Sequence variants of a minibinder against a DUF2628 protein

The target was a DUF2628 domain-containing protein from Mycobacteriales. Its binding site was mostly helical, with aromatic and aliphatic side chains interspersed with arginines.

Target sequence: MTDADAPAQLSPSWRQRFAFFDAYGLPSSSPQGRDAIRALPWRDRIRINSNFWAFVFFPFYFFVKGMWRKGLTWAAVAVALATVGVTLDLSDQIARAVGIGLAAAAMTTANYAYYLHVVKGSQSWNVLEGFGRRSAD

Starting sequence of the 90-residue, three-helix binder: SKMFELAFTIFWLEAVIKMVKAVLKEADDPEDEDVKKLKKALKKLKKNLKKVKKYGKKHDEDDIDVEVLFKFKMKALALAVEFASIKNRD

In silico complex, binder last:
Amino acid sequence: MTDADAPAQLSPSWRQRFAFFDAYGLPSSSPQGRDAIRALPWRDRIRINSNFWAFVFFPFYFFVKGMWRKGLTWAAVAVALATVGVTLDLSDQIARAVGIGLAAAAMTTANYAYYLHVVKGSQSWNVLEGFGRRSAD
Amino acid sequence: SKMFELAFTIFWLEAVIKMVKAVLKEADDPEDEDVKKLKKALKKLKKNLKKVKKYGKKHDEDDIDVEVLFKFKMKALALAVEFASIKNRD
């Protein structure tokens, strides 16, 4: 992240998260990233690894942050899974678990998604953008 | 259904409580002001969960008052927002 262009519009918390992603990518993507995240105070570790606002306001958080394509994808996945659950006559317990699971997945992916959106200019529909290929490298 | 919404509220509150507990487990300074606020938030969450569960035991689908259900859902949301505000404070 450049120090003059994007950070002037970001909270200090987002500047820290973006600086981490600039230097290391996702914390789990390298030994250096894992060492770096472990060296941070507990509050910062949790702040980088999770976005509780994305959980609380799922899926609307993505629209609020300008990631409308990913927001629509999250909403479409939720509707699709609800439709499948009704069609297959799945229990209400399973439906509740799926709903909470989607919100939790959004919670863990939102920070990096926002980084790709703001810093890399991403317009991807893929809610898991950037998460899938590290192990092959 | 109203019974599903009540059960979802219970399950959601349990998830939020687990998240607060996980955050508190990561904290290594019991004198941290945020740790104190999180412990207070946890107590509020547990109290609210107990109330929702108690209501759910006393009522079935036909007995559930829509306004009471709405108040439970709004309180659950408010408590989750309180937690998120402590955790994500800049």
């Amino acid at each position: 992240m450049t120090d003059a262009d994007a950070p002037a519009q970001l909270s200090p918390s987002w500047r820290q998260r973006f600086a981490f992603f600039d230097a290391y990518g996702l914390p789990s993507s390298s030994p250096q990233g894992r060492d770096a995240i472990r060296a941070l105070p507990w509050r910062d570790r949790i702040r980088i690894n999770s976005n509780f606002w994305a959980f609380v306001f799922f899926p609307f958080y993505f629209f609020v942050k300008g990631m409308w394509r990913k927001g629509l994808t999250w909403a479409a996945v939720a509707v699709a899974l609800a439709t499948v659950g009704v069609t297959l006559d799945l229990s209400d317990q399973i439906a509740r678990a799926v709903g909470i699971g989607l919100a939790a997945a959004a919670m863990t992916t939102a920070n990096y998604a926002y980084y790709l959106h703001v810093v890399k200019g991403s317009q991807s529909w893929n809610v898991l953008e950037g998460f899938g290929r590290r192990s092959a490298d | 259904s109203k019974m599903f919404e009540l059960a979802f509220t219970i399950f959601w509150l349990e998830a939020v409580i687990k998240m607060v507990k996980a955050v508190l487990k990561e904290a290594d300074d019991p004198e941290d002001e945020d740790v104190k606020k999180l412990k207070k938030a946890l107590k509020k969450l547990k109290k609210n969960l107990k109330k929702v569960k108690k209501y759910g035991k006393k009522h079935d689908e036909d007995d559930i008052d829509v306004e009471v259900l709405f108040k439970f859902k709004m309180k659950a949301l408010a408590l989750a927002v309180e937690f998120a505000s402590i955790k994500n404070r800049d």

All structures and effects on binding came from computational prediction, and none was measured. Each candidate was made from and compared with the parent sequence, meaning the best design up to that point.

The first candidate had valine in place of Trp12, a helix 1 residue that lay against the target's Phe55 and Ile100. It was predicted to bind far worse, and the parent sequence was kept. The binder could not be placed reliably on the target. Valine's short, branched side chain may have reached too little of the surface or suited the helix poorly.

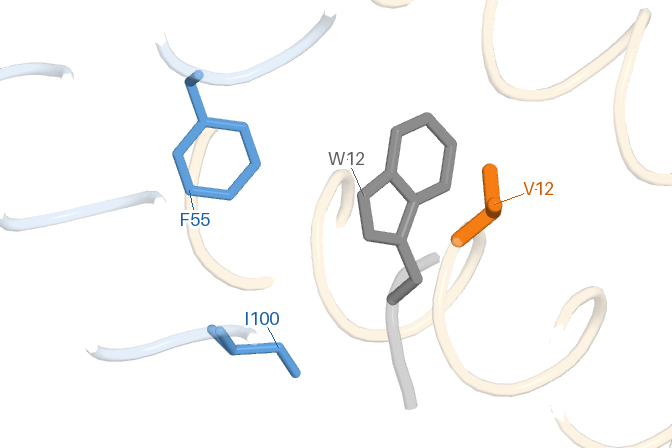
Valine in place of Trp12 near target Phe55 and Ile100, with the old side chain gray, the new one orange and target residues blue. These views use one predicted model apiece and draw its polar contacts as dashes; only those that persist from model to model count as bonds in the text.

Glycine in place of Ala27 altered a loop residue that touched the target's Trp42. The change was expected to reduce affinity sharply and was dropped. No dependable complex emerged, perhaps because glycine removed a methyl group from beside the indole ring and loosened the loop.

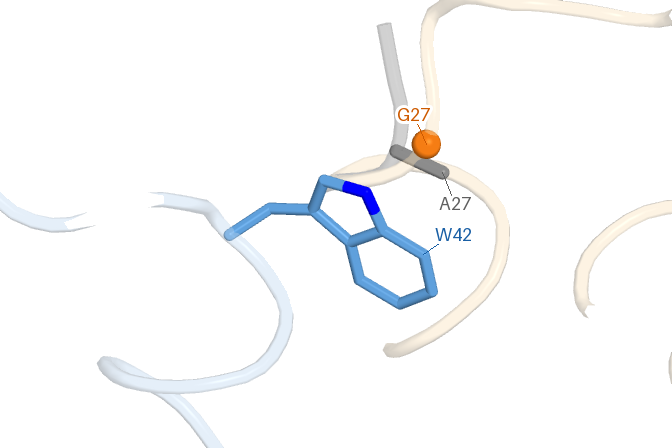
Glycine in place of Ala27 beside target Trp42, with the variant overlaid on the parent's pose.

Alanine in place of Asp90 changed the binder's C-terminal residue, which only grazed the target's Ser11 and Ser13. This was predicted to impair binding severely, so aspartate stayed. The binder's position became uncertain, and the faint original contacts did not explain so large a loss.

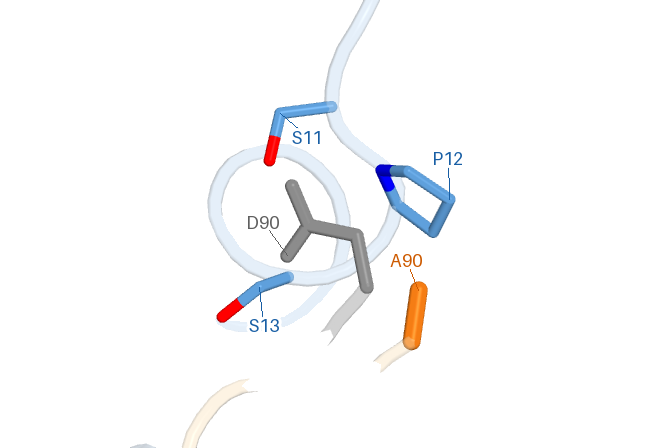
Alanine in place of Asp90, with target Ser11, Pro12 and Ser13.

In helix 3, aspartate went in place of Ser85, which rested on the target's Trp53. Predicted binding was about the same, and the change was not kept. Aspartate still met Trp53, while the binder's Asp90 gained contact with the target's Trp14 and Tyr61 to no evident benefit.

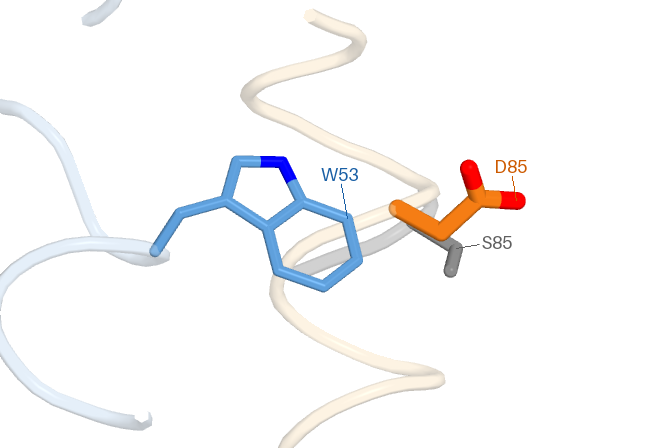
Aspartate in place of Ser85 beside target Trp53.

The next candidate had tyrosine in place of Glu26, a helix 1 residue that formed a salt bridge with the target's Arg45 and touched its Ile46. It was predicted to bind far worse and was set aside. Its docking was too uncertain to interpret, though the lost charge pair and the bulky ring were both plausible causes.

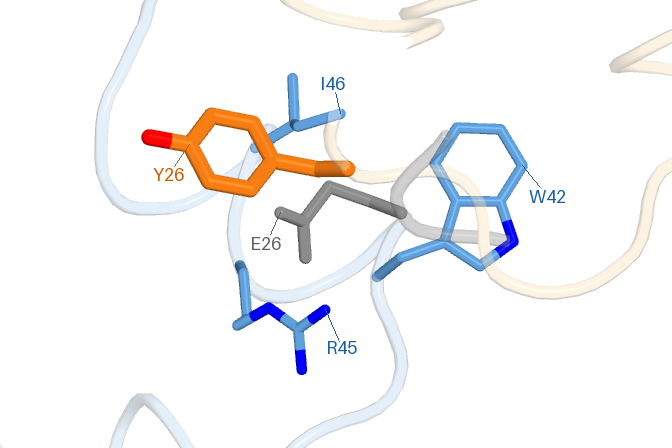
Tyrosine in place of Glu26, with target Trp42, Arg45 and Ile46.

Valine in place of Glu26 replaced the same partner of the target's Arg45 and Ile46. It was expected to reduce affinity, and glutamate was retained. Valine touched the target's Trp42 instead, and the binder's Asn88 gained a hydrogen bond to the target's Arg17. Losses with both uncharged replacements suggested that the salt bridge mattered.

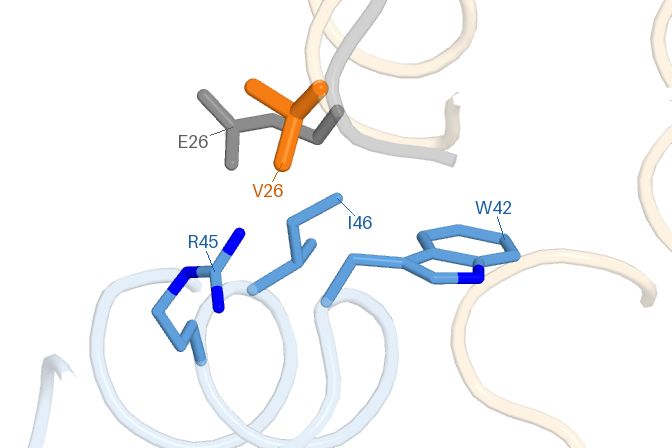
Valine in place of Glu26, with target Trp42, Arg45 and Ile46.

Glutamate in place of Lys18 reversed a helix 1 charge that had no consistent contact with the target. The change was predicted to impair binding and was discarded. Glutamate found no partner either, but the binder's Ala7 lost the target's Arg96, and the target's Ile100 traded the binder's Phe8 and Trp12 for Ala15. This suggested an indirect shift in how the helix sat.

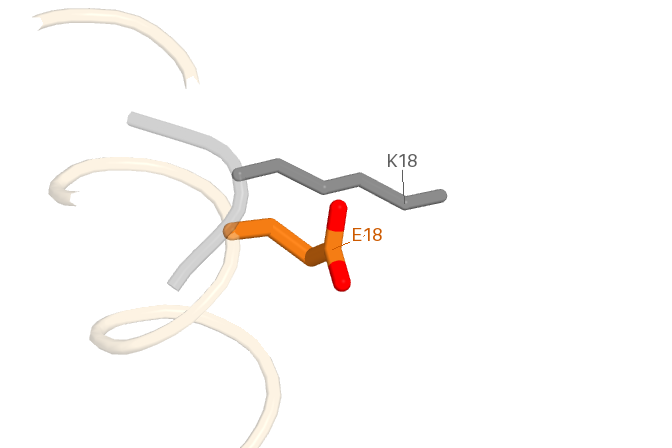
Glutamate in place of Lys18, with no target residue near enough to be drawn.

Tryptophan in place of Leu77 enlarged a helix 3 residue that just brushed the target's Val56 and Phe57. Expected affinity was essentially unchanged, and leucine stayed. Tryptophan lay more fully against both residues, so added contact there apparently offered little.

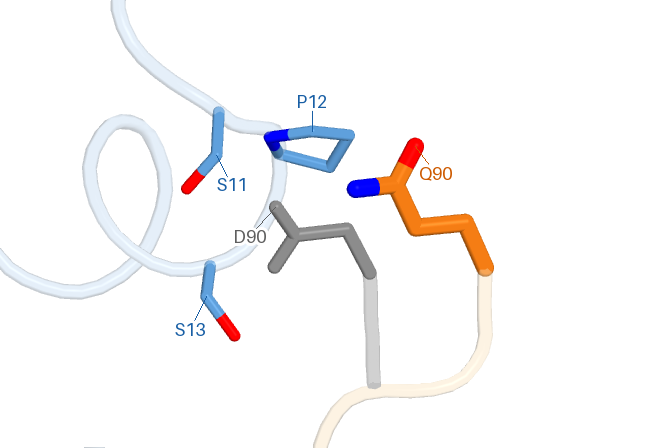
Tryptophan in place of Leu77 beside target Val56 and Phe57.

In helix 2, phenylalanine went in place of Leu38, which leaned on the target's Trp42. The candidate was predicted to bind worse and was not adopted. Its placement was unreliable; the rigid ring may have fitted beside Trp42 less readily than leucine.

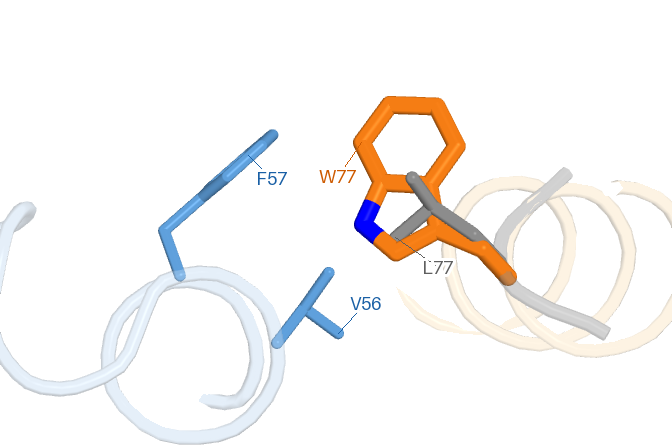
Phenylalanine in place of Leu38 beside target Trp42.

Tyrosine in place of Val16 altered a helix 1 residue in marginal contact with the target's Phe55. It was expected to reduce affinity greatly, and the parent sequence stood. No trustworthy bound arrangement resulted, possibly because there was no room for so large a side chain.

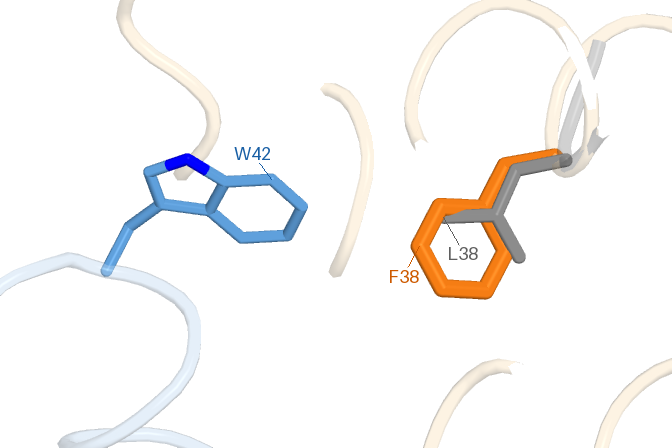
Tyrosine in place of Val16, with target Phe52, Phe55 and Val56.

Aspartate went in place of Phe11, whose ring extended from helix 1 onto the target's Arg96. The change was predicted to improve binding greatly, and this candidate became the parent sequence. Aspartate kept the contact with Arg96 and added a salt bridge to it. The charge pair probably suited the arginine better than the ring had, outweighing a lost contact between the binder's Trp12 and the target's Ile100.

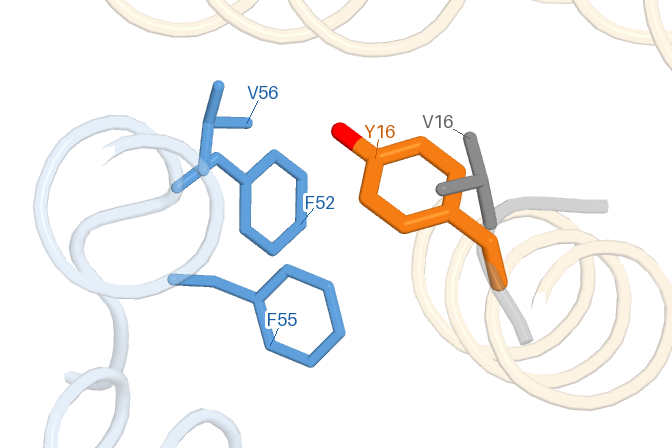
Tyrosine in place of Val16, with target Phe52, Phe55 and Val56.



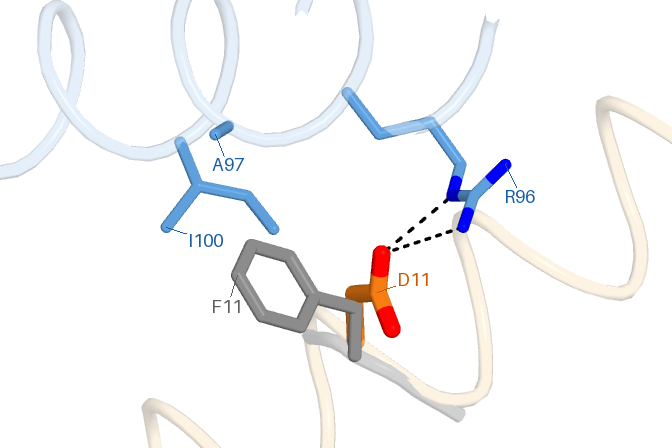
Aspartate in place of Phe11, with target Arg96, Ala97 and Ile100.

With Asp11 carried forward, lysine went in place of Ser85, which now only skimmed the target's Trp53. The candidate was predicted to bind about equally well, and serine remained. Lysine lay against Trp53, as aspartate had, suggesting that this helix 3 position was indifferent to charge.

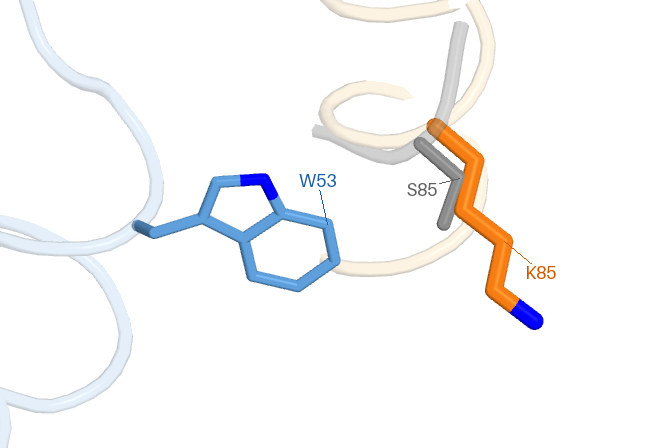
Lysine in place of Ser85 beside target Trp53.

Asparagine in place of Ala7 changed another helix 1 contact of the target's Arg96. It was expected to leave affinity much the same and was not kept. Asparagine touched Arg96 too, with no apparent advantage from its neutral amide.

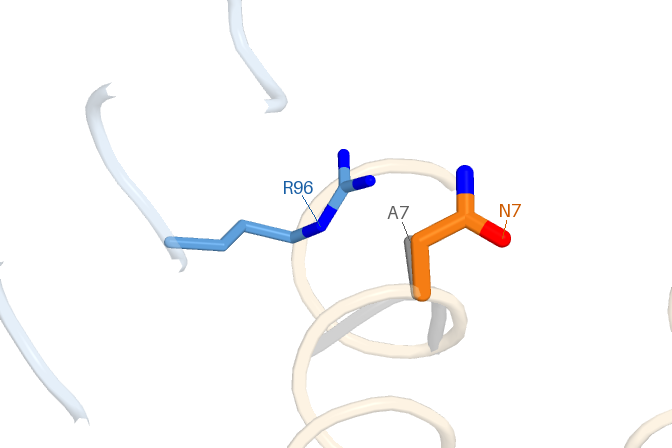
Asparagine in place of Ala7 beside target Arg96.

Alanine went in place of Lys87, a helix 3 residue that touched the target's Ile46 and Phe52 and made a backbone hydrogen bond to its Arg47. The change was expected to enhance affinity and joined Asp11 in the parent sequence. Alanine retained only the Phe52 contact. Nearby, the binder's Ala84 and Ser85 settled on the target's Phe52 and Trp53, respectively, and its Asn88 hydrogen-bonded to the backbone of the target's Ser50. Removing a long, positive side chain near the target's arginines may have let the helix end sit closer.

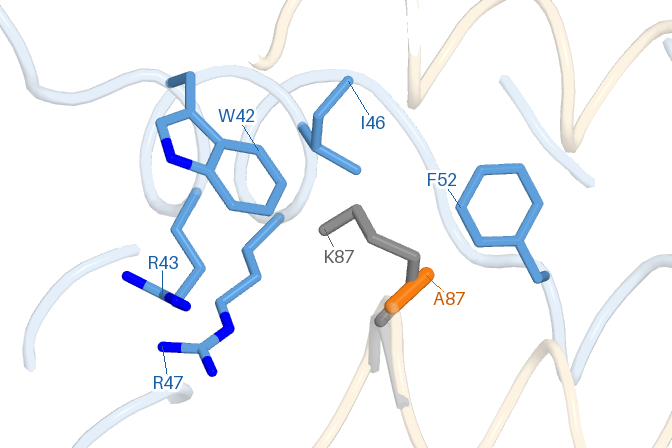
Alanine in place of Lys87, with target Trp42, Arg43, Ile46, Arg47 and Phe52.

Glycine in place of Ala80 removed a helix 3 methyl group that met the target's Val56. Predicted binding hardly moved, and alanine was kept. Glycine scarcely reached Val56, but the binder's Trp12 gained contact with it, which may have compensated.

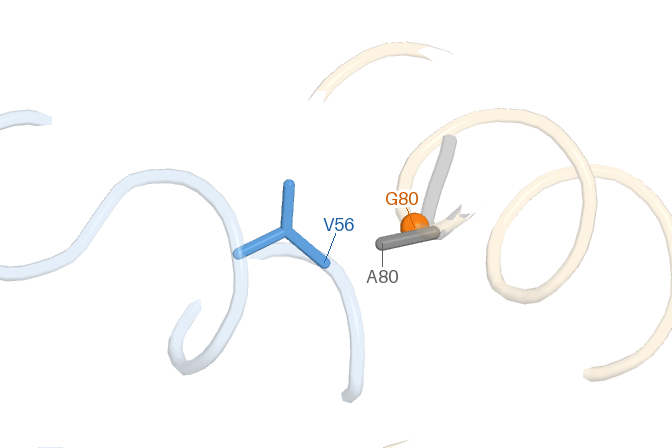
Glycine in place of Ala80 beside target Val56.

In the binder's tail, glycine went in place of Arg89, which sat near the like charges of the target's Arg43 and Arg47. Expected affinity was similar, so the parent sequence stood. Glycine made no lasting contact, and the binder's Ser85 came away from the target's Trp53. Any relief from repulsion may have been offset by looser packing.

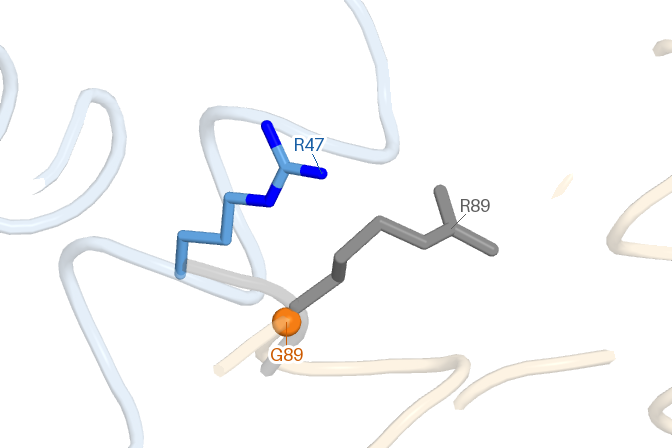
Glycine in place of Arg89 near target Arg47.

Lysine went in place of Trp12, which in this parent sequence touched the target's Phe55 and Ile100. The candidate was predicted to bind about as well and was not adopted. Lysine kept only Ile100, which the binder's Asp11 now also touched. Its long, helix-friendly side chain may have served where valine could not, or the newer parent sequence may simply have been more tolerant.

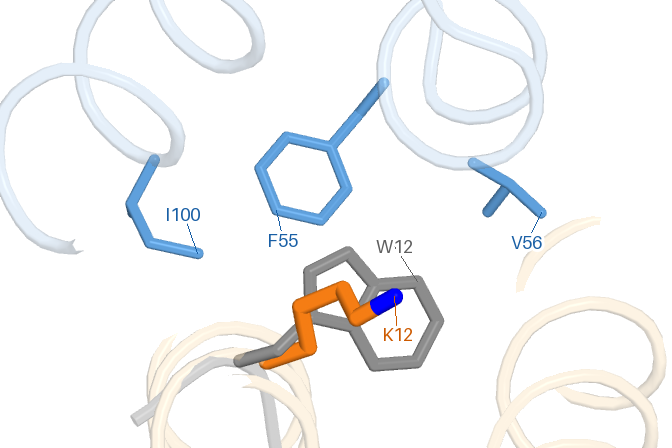
Lysine in place of Trp12, with target Phe55, Val56 and Ile100.

Asparagine in place of Ala7, still a neighbor of the target's Arg96, was tried again with Ala87 present. It was predicted to leave binding about the same, and alanine stayed. The Arg96 contact persisted, and the binder's Leu38 gained contact with the target's Trp42 without clear effect.

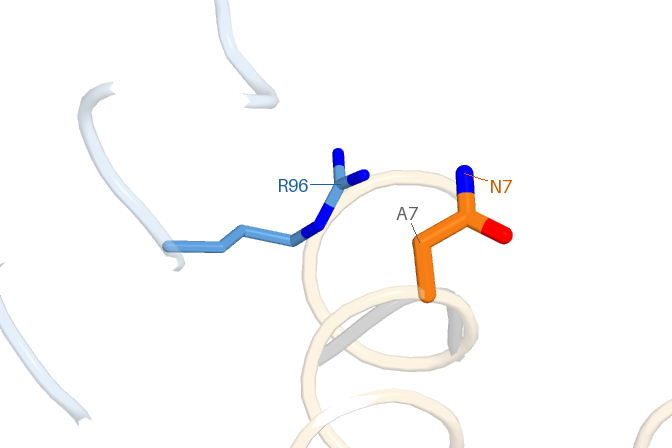
Asparagine in place of Ala7, shown with target Arg96.

The best design overall had aspartate in place of Phe11 and alanine in place of Lys87. It was predicted to bind far better than the starting design, with a confidently modelled interface.

Final sequence: SKMFELAFTIDWLEAVIKMVKAVLKEADDPEDEDVKKLKKALKKLKKNLKKVKKYGKKHDEDDIDVEVLFKFKMKALALAVEFASIANRD

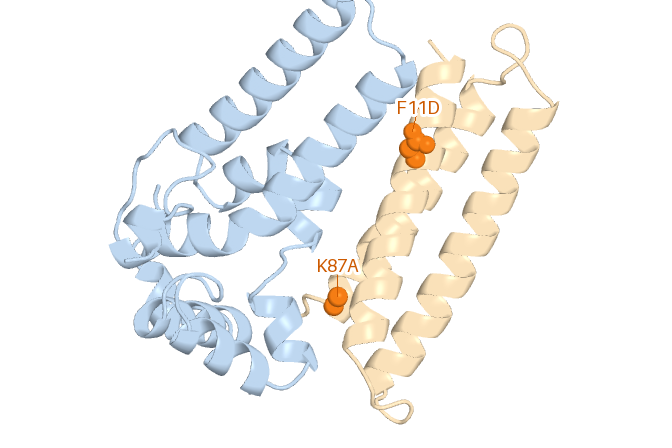
The whole final complex, with the target pale blue, the binder pale orange and the side chains that differ from the start as orange spheres.

The predictions favored a binder that met the target's arginines with acidic side chains: Asp11 for Arg96 and Glu26 for Arg45. They also favored Asp90, which paired with the target's Arg17 in the final complex. Glutamine in place of Asp90, tried on the starting design, was predicted to bind far worse and left the binder's position uncertain, as alanine had, which pointed to a need for the negative charge. The binder's Asp32 and Asp34 paired with the target's Arg43 but were never varied.

Nonpolar contacts carried much of the remaining interface. The binder's Phe4, Phe8, Trp12, Met19 and Val23 covered a surface that included the target's Ala95, Ile100, Phe55, Phe52 and Ile46, while helix 3 lay along the target's Phe52, Trp53, Val56 and Phe57. There, small, neutral alanine was favored over lysine at binder position 87. Binder positions 7, 77, 80, 85 and 89 tolerated the changes tried without gain, as position 12 tolerated lysine. The predictions argued against valine at 12, aromatic bulk at 16 or 38, charge reversal at 18, glycine at 27, and loss of the acid at 26 or 90.